Designing a minibinder against MntR

The target was the transcriptional regulator MntR from the Bacteroidota/Chlorobiota group. Its site was a mostly helical surface of aromatic and aliphatic side chains, accompanied by several charged ones.

Target sequence: MASEQIENYLKNIYKLSSNEGKVTTSSLSEKLQISPASVSEMIKKLAEEGTLTHTPYKGVELTEEGKLLALRIIRKHRLWEMFLVQVLHFGWDEIDDEAERFEHIMSDKMEEKIDHVLGHPSIDPHGDPIPSKDGVITCSMSYPIADAHEGATVRVLRVSDANSEMLQYVSSIGISLHREIVIRQKMSFDNSLLVRIGEREVNLSSTIAANIFVENVEAER

Starting minibinder, 92 residues: RRRRRRRRRRRRRRRRERAAVALELFFDMIENSEAVNEDLFLRYFEKLARAYGDLIDIDDLRELIRDIMSDDGDAARRRERLDRFLDRIRER

Predicted starting complex, target first:
């Protein structure tokens, strides 16, 4: 059984590669807040074990075995989050740090029980896909609200969960999964958006708008 | 009328299953307390009581937690108490 430390490395290498492409010792050191020396030592160990490769040009890449291990941990993480929100009514802003710790001790048997009582969910509370046991991910066609056209009506499919303060703010202004938002105006001088959420008009900073992912809503006639 | 009864029964059974899993997860967190901090235990307990206080005897659960945190019991006895708790939830 992989240790918690090894599982965290594999999980974060997967996430970094998905978001940023190339994974380096430096980017992993920054993500994990672990010294570069310790990261280099662990990368060497994981390469010897066959879960990743490390080359000067490509950086750190997961092997197929490493990818499956990473996706199994991500699945446990996202099922645990969904359980906390849906069954125990945690706020979506309260759960990321807590889920990070328990995912490493969750048995496969407990994972199956959680999946069953939730009805085999495919997305987590933030809109992120929950990998299947075989590492299959079903992706939706979403894009940042920052890229929406003026006058469009869009629906929230996913919100980045990297920052709990941002999730608190986003929730406080009425944004949640599946919420419909009307793009009133795009400000060219700072790339912010004036939007309508229900009866309110709210300004979304460029930072916030880059982290809310939407789909277009078909116009009602 | 028959559809409403089937729906209510299915919803109650589903809710009982969720309560049982939530309690089992809580016990797992206690057994692995080094991996989970005290703040999580307290928040989880409060949520569990709020959501399922009608299915779970909260005073009994507090007593169980107190016994576990006292470092007096052995693991087999604590597991037996948990299994009795789960049996009561699952049997109706």
């Amino acid at each position: 059984m992989a240790s918690e430390q090894i599982e965290n490395y594999l999980k974060n290498i997967y996430k970094l590669s998905s978001n940023e492409g190339k994974v380096t010792t430096s980017s992993l050191s920054e993500k994990l807040q672990i010294s570069p020396a310790s990261v280099s030592e662990m990368i060497k160990k994981l390469a010897e074990e066959g879960t990743l490769t490390h080359t000067p040009y490509k950086g750190v890449e997961l092997t197929e075995e490493g990818k499956l291990l990473a996706l199994r941990i991500i699945r446990k993480h996202r099922l645990w989050e969904m359980f906390l929100v849906q069954v125990l009514h945690f706020g979506w802003d309260e759960i990321d740090d807590e889920a990070e710790r328990f995912e490493h001790i969750m048995s496969d048997k407990m994972e199956e029980k959680i999946d069953h009582v939730l009805g085999h969910p495919s997305i987590d509370p933030h809109g992120d896909p929950i990998p299947s046991k075989d590492g299959v991910i079903t992706c939706s066609m979403s894009y940042p609200i920052a890229d929406a056209h003026e006058g469009a009506t869009v629906r929230v499919l996913r919100v980045s969960d990297a920052n709990s303060e941002m999730l608190q703010y986003v929730s406080s202004i009425g944004i949640s999964l599946h919420r419909e938002i009307v793009i009133r105006q795009k400000m060219s001088f700072d790339n912010s958006l004036l939007v309508r959420i229900g009866e309110r008009e709210v300004n979304l900073s460029s930072t916030i708008a880059a982290n809310i992912f939407v789909e277009n809503v078909e116009a009602e006639r | 009328r028959r559809r409403r009864r089937r729906r209510r029964r299915r919803r109650r059974r589903r809710r009982r299953e969720r309560a049982a899993v939530a309690l089992e997860l809580f016990f797992d967190m206690i057994e692995n307390s080094e991996a989970v901090n005290e703040d999580l235990f307290l928040r989880y307990f409060e949520k569990l009581a709020r959501a399922y206080g009608d299915l779970i005897d909260i005073d009994d659960l507090r007593e169980l937690i107190r016994d576990i945190m006292s470092d007096d019991g052995d693991a087999a006895r604590r597991r037996e108490r948990l299994d009795r708790f789960l049996d009561r939830i699952r049997e109706r």

All structures and binding effects described here were computed, and none were measured. Each design made three substitutions in the parent sequence, meaning the best sequence up to that point, so no substitution was tested alone and the explanations are inferences.

1. The first design changed E to Q at position 17 and D to R at position 28, in helix 1, and N to L at loop position 37. Binder D28 had rested against target F102, while E17 had grazed target H116 and V117, and N37 target E98. The substitutions appeared to impair predicted binding. Q17 and R28 kept the same partners and L37 had no steady one, so the contacts offered little explanation.

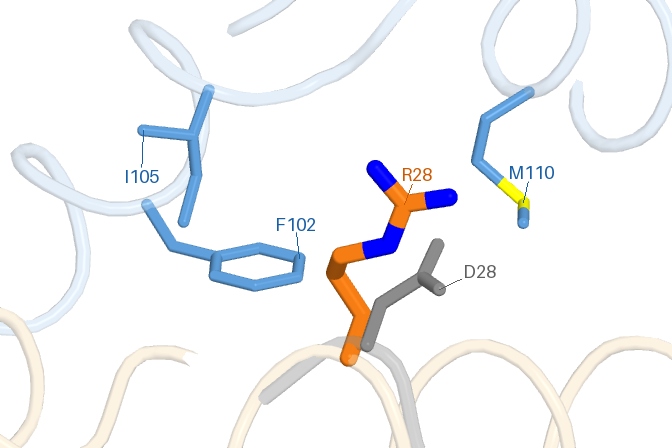
D to R at position 28, with the old side chain in gray, the new one in orange, and target F102, I105 and M110 in blue. These views use one predicted model apiece and draw its polar contacts as dashes; the description keeps to bonds found in a majority of the models.

2. Next came A to V at position 22 and N to L at position 32, in helix 1, with A to W at position 51 in helix 2. Binder A22 had lain against target F83 and N32 against target I105, while A51 had brushed target V87 and H89. Checked in silico, this looked like a large downgrade. The binder shifted: V22 stayed on target F83 and W51 met H89, but L32 left I105, and binder L25 lost target W80 and F102. The added bulk may have pushed helix 1 off these aromatic rings.

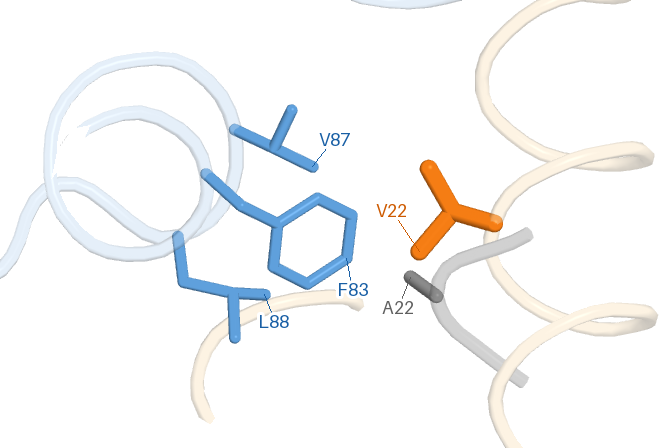
A to V at position 22, beside target F83, V87 and L88.

3. This design combined D to L at position 28 with two helix 2 substitutions, F to G at position 45 and Y to H at position 52. Binder D28 had touched target F102, F45 had no steady target contact, and Y52 had covered target V87 and L88 while hydrogen bonding to the V87 backbone. With these changes, the modelled binder held the target less firmly. In a shifted pose, H52 bonded to target H89, L28 only grazed K113 and V117, and binder R18 lost its backbone hydrogen bond. Histidine probably could not replace tyrosine's packing, and glycine may have loosened the helix.

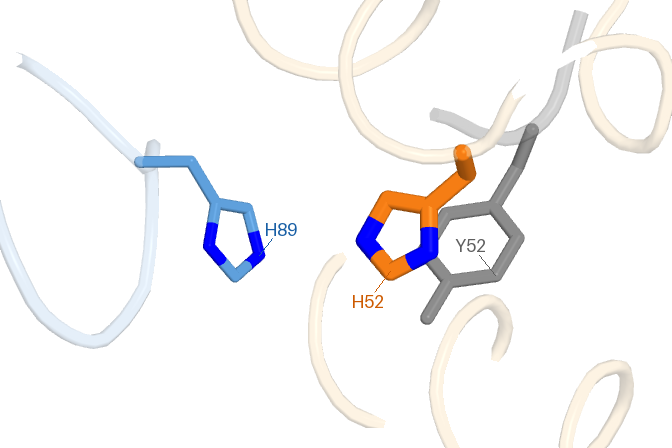
Y to H at position 52 near target H89, with the old binder laid onto the new pose.

4. The substitutions here were L to A at position 25 in helix 1 and, in loops, A to K at position 35 and G to L at position 73. Binder L25 had contacted target W80, F83, F102, M110 and I114. Binder A35 had touched target I105 and bonded through its backbone to R101, and G73 had no steady partner. The prediction was a better binder than the parent sequence. A25 still reached target W80, F102 and M110, K35 formed a salt bridge with target E4, and L73 made no lasting contact. Binder Y44 also gained a hydrogen bond to target W80. The smaller alanine may have let the helices seat better, though the new charge pair could also have helped. This design became the parent sequence.

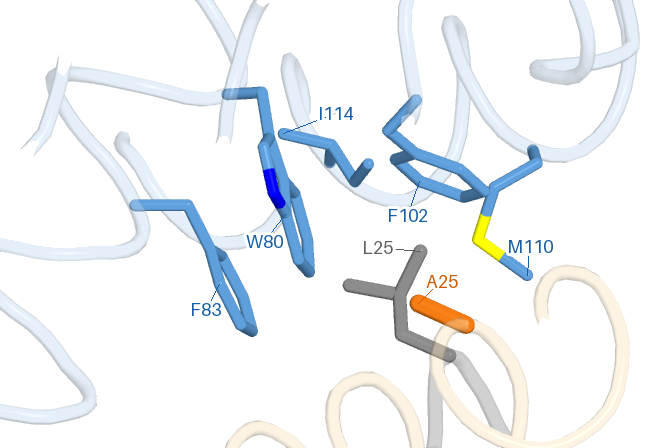
L to A at position 25, among target W80, F83, F102, M110 and I114.

5. The next design changed A to V at position 22, K to Y at position 35, and L to A at position 40 in helix 2. The old residues had met target F83, E4 and R101, respectively. The substitutions appeared to impair predicted binding severely. V22 touched target F83 and L88, Y35 traded the salt bridge for contacts with target E98 and R101, and A40 lost touch. Binder R18 and Y44 each lost a hydrogen bond. Valine at 22 had now featured in two large setbacks, suggesting little room for a branched side chain beside target F83.

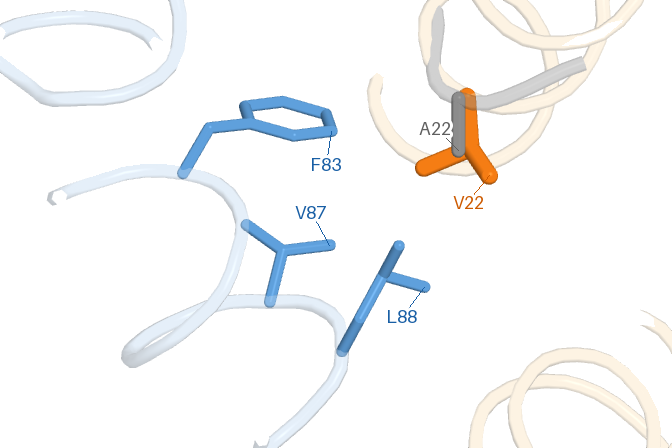
A to V at position 22, with target F83, V87 and L88.

6. Helix 1 received R to M at position 18, V to F at position 21 and D to E at position 28. Binder R18 had lain across target V87 and V117 and bonded to the V117 backbone, V21 had touched target F83 and K113, and D28 target F102. In silico, the design looked like a downgrade. M18 kept the packing without the hydrogen bond, F21 spread onto target M110, I114 and V117, and E28 moved to target S107 and M110. Binder E24 and A25 lost packing, so the large ring may have gained its contacts at its neighbors' expense.

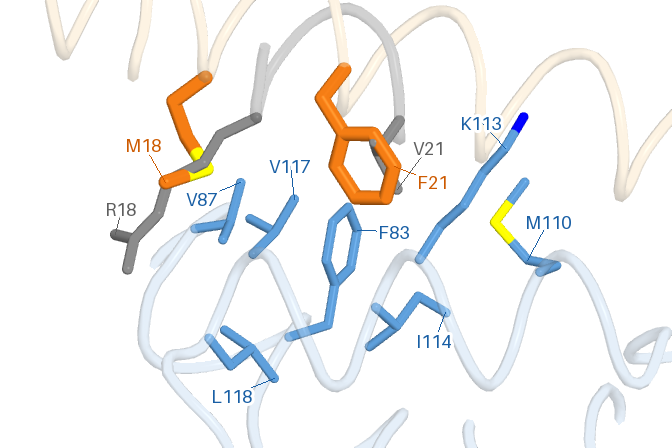
V to F at position 21 and R to M at position 18, with target F83, V87, M110, K113, I114 and V117.

7. This design changed K to H at position 35, R to K at position 43 and A to H at position 51. Binder K35 had paired with target E4, R43 in helix 2 had touched target F90 and paired with E98, and A51 had skimmed target V87 and H89. With these substitutions, the binder was predicted to hold the target about as firmly. K43 preserved both of arginine's interactions, and H51 leaned on target H89. The salt bridges from position 35 to target E4 and from binder K47 to target E94 disappeared, suggesting that neither was essential. The parent sequence was retained.

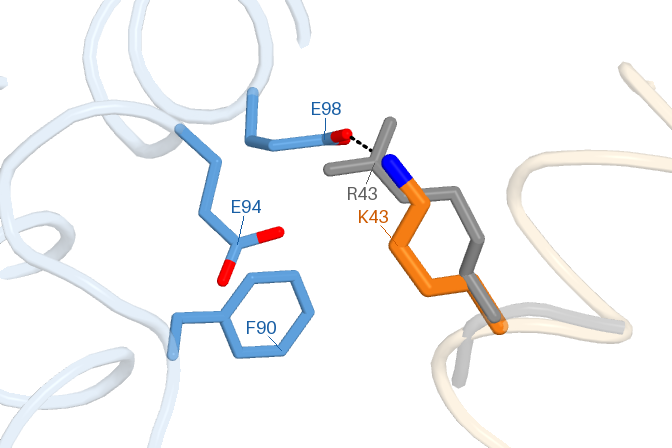
R to K at position 43, beside target F90, E94 and E98.

8. Next were R to H at position 18, V to K at position 21 and Y to R at position 52. Binder R18 and Y52 had both touched target V87 and bonded to the target backbone, while V21 had sat against target F83 and K113. The computed result was a far poorer binder than the parent sequence. No reliable pose emerged, so new contacts could not be read. Plausibly, lysine at 21 suited neither the nonpolar F83 nor the positive K113 of the target, and both backbone bonds were put at risk too.

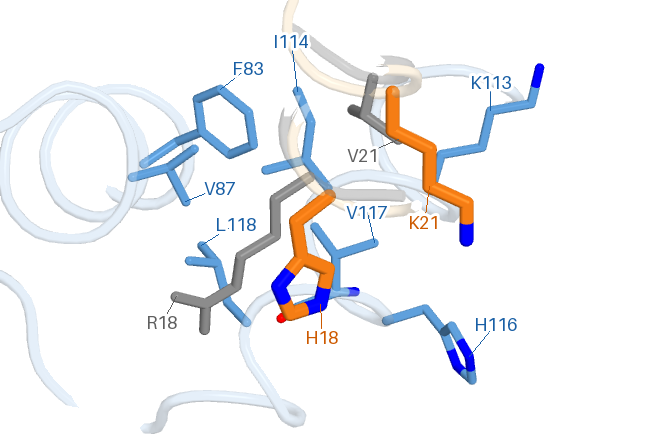
R to H at position 18 and V to K at position 21, laid onto the earlier design's pose near target F83, V87, K113 and V117.

9. Helix 1 took E to R at position 17, V to L at position 21 and E to K at position 24. Binder E17 had grazed target V117, V21 had touched target F83 and K113, and E24 had lain against target M110 and formed a salt bridge with K113. These substitutions appeared to weaken modelled binding greatly. R17 had no steady partner, L21 exchanged target F83 for V117, and K24 sat close to target K113. Turning an attraction into a repulsion probably contributed, and binder R18 also lost its backbone bond.

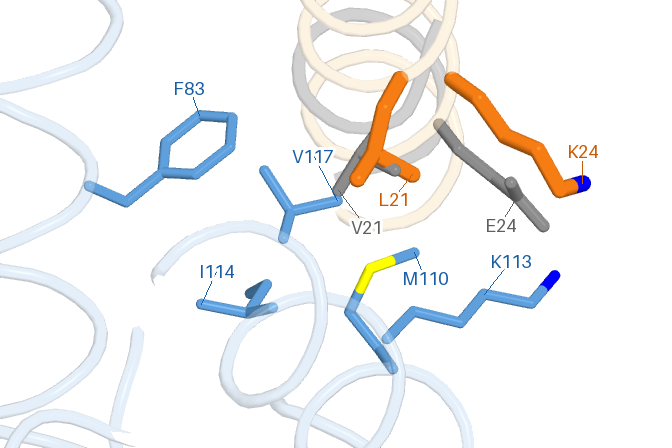
V to L at position 21 and E to K at position 24, with target F83, M110, K113, I114 and V117.

10. This design carried A to Y at position 25, M to L at position 29 and R to I at position 43. In helix 1, A25 had faced target W80, F102 and M110, and M29 target F102, while in helix 2, R43 had engaged target F90 and E98. Checked computationally, it looked like a major downgrade. Y25 reached target W80, M106, M110 and I114 and bonded to the F102 backbone, and L29 touched target F102 and I105. I43 kept target F90 but lost the salt bridge. Binder N32, Y44 and K47 each lost an interaction, perhaps because tyrosine acted as a wedge.

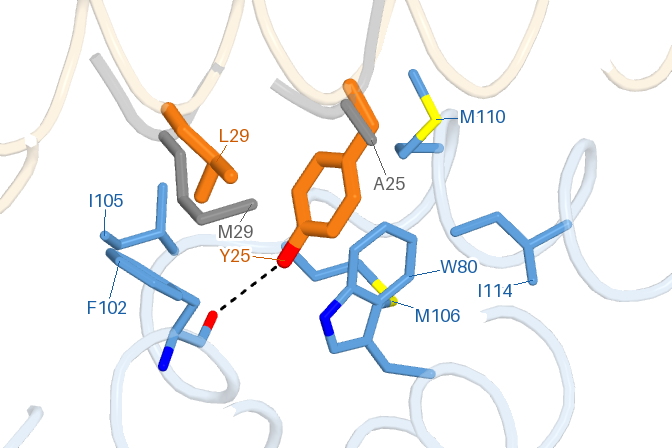
A to Y at position 25 and M to L at position 29, among target W80, F102, I105, M106, M110 and I114.

11. The substitutions were M to K at position 29, N to L at position 32, and L to M at position 48 in helix 2. The old side chains had rested on target F102, I105 and L88, respectively. With these changes, the binder held the target far less firmly in the prediction. All three kept those partners, and K29 added a salt bridge to target E98, but binder R18, A25 and Y44 each lost a contact. Placing a charge against the aromatic patch may have cost more than the salt bridge repaid.

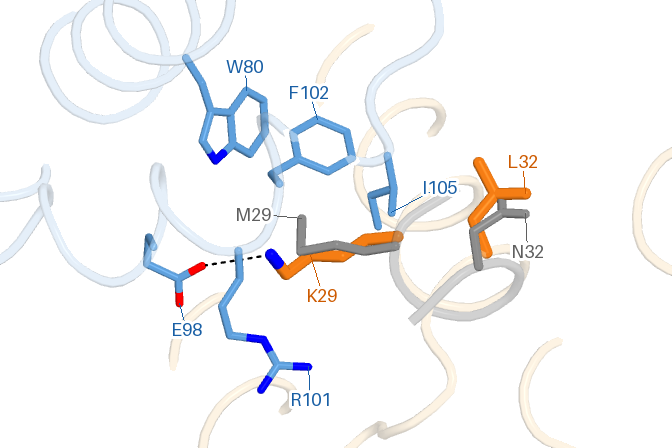
M to K at position 29 and N to L at position 32, with target W80, E98, R101, F102 and I105.

12. Another design changed E to R at position 17, A to E at position 25 and K to R at position 47. Binder E17 had brushed target V117, and A25 had nestled among target W80, F102 and M110. Binder K47, in helix 2, had lain along target L88 and F90, bonded to the H89 backbone and paired with E94. By computation, this was likely a much poorer binder than the parent sequence. It could not be placed on the target with confidence. Glutamate at 25 was the likeliest cause, since burying a carboxylate among nonpolar groups strips away its water with little compensation.

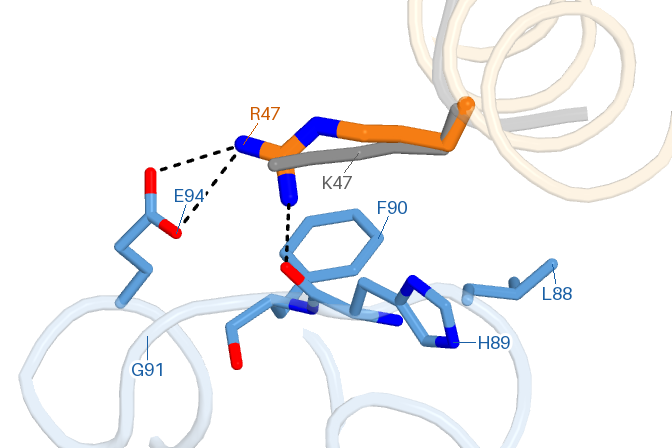
K to R at position 47, beside target L88, H89, F90, G91 and E94.

13. Here the changes were N to D at position 32, R to F at position 43 and Y to F at position 44. Binder N32 had touched target I105, and R43 target F90 and E98. Binder Y44, in helix 2, had contacted target W80, L84 and L88, with a hydrogen bond to W80. The substitutions appeared to impair predicted binding. D32 stayed on target I105, F43 on F90, and F44 met W80, L88 and F90. The rings supplied packing but neither the salt bridge nor the hydrogen bond, suggesting that this stretch of helix 2 benefited from polar tips.

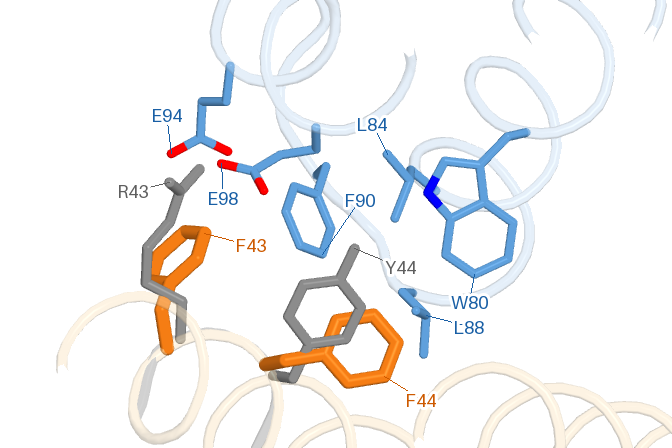
Y to F at position 44 and R to F at position 43, with target W80, L84, L88, F90, E94 and E98.

14. This design made E to K at position 17, A to V at position 25 and K to I at position 47. Binder E17 had skimmed target V117, A25 had met target W80, F102 and M110, and K47 had engaged target L88, H89, F90 and E94. In silico, it looked like a downgrade. The pose moved, K17 had no steady contact, and V25 left target W80 and F102 for F83 and I114. I47 retained only the nonpolar contacts. Even valine may have been too bulky to sit where alanine had.

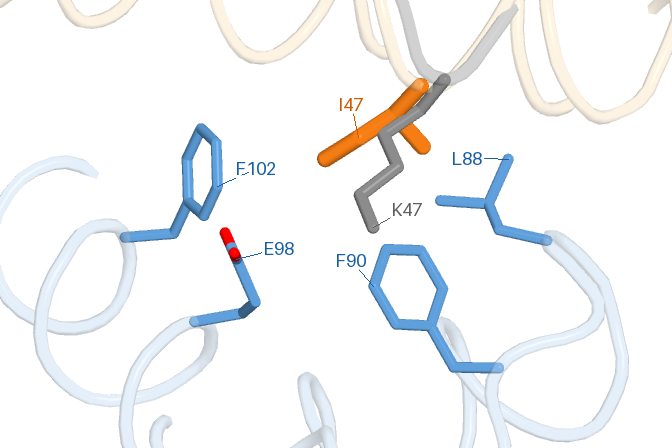
K to I at position 47 near target L88, F90, E98 and F102, with the old binder laid onto the new pose.

15. The next substitutions were R to I at position 14 and R to Q at position 18, in helix 1, and L to R at position 40. Binder R14 had no steady partner, R18 had touched target V87 and V117 and bonded to the V117 backbone, and L40 had rested on target R101. The prediction was a better binder than the parent sequence. I14 grazed target V117, Q18 kept arginine's contacts, and R40 paired with target E98 despite lying against the positive R101. Binder E17, V21 and F26 gained packing on target V117, I114 and W80, respectively, while E24 lost packing and R43 lost its bridge to target E98. The new charge pair and the added helix 1 contacts may have outweighed those losses. These substitutions were kept.

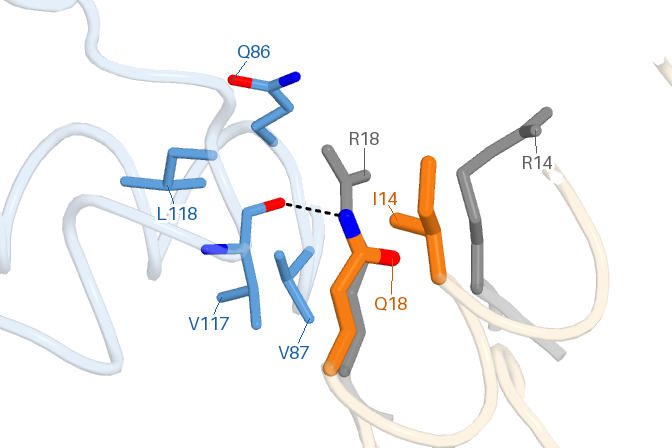
R to Q at position 18 and R to I at position 14, beside target Q86, V87, V117 and L118.

Design 15 was the best overall, with a confidently modelled interface and better predicted binding than the start. It carried A25, K35 and L73 from design 4, together with I14, Q18 and R40.

Final sequence: RRRRRRRRRRRRRIRREQAAVALEAFFDMIENSEKVNEDRFLRYFEKLARAYGDLIDIDDLRELIRDIMSDDLDAARRRERLDRFLDRIRER

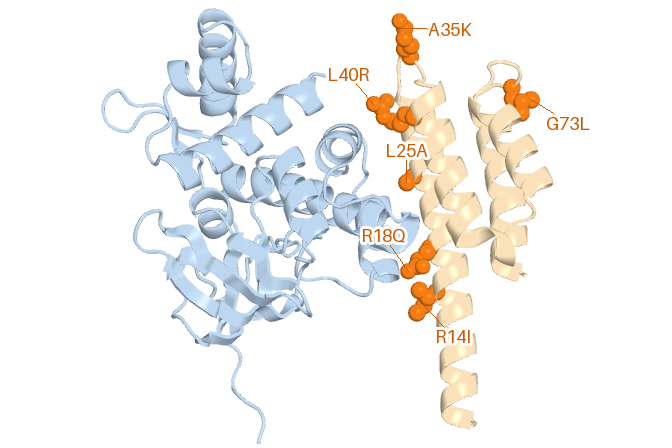
The whole final complex, with the target in pale blue, the binder in pale orange, and side chains that differ from the start as orange spheres.

The predictions favored compact nonpolar side chains in the middle of helix 1: V21 and A22 against target F83, and A25 against target W80, F102 and M110. Binder F26 and M29 supplied larger nonpolar groups against target W80. Polar residues flanked this core, with binder Q18 bonding to the backbone of target V117, E24 pairing with target K113, and N32 resting on target I105.

On helix 2, the predictions favored long positive side chains at positions 40 and 43, facing target E98 and E94, and lysine at 47 lying along target L88 and F90. Tyrosine at 44 offered both a ring and a hydrogen bond, finally to target E98, while binder L48 and Y52 covered target L88 and V87. Although each substitution was seen only in combination, the computed results argued against extra bulk at binder positions 21, 22 and 25, charge at 21, 25 or 29, a positive residue at 24, replacing D28 or N32, and purely nonpolar replacements at 18, 43, 44 or 47.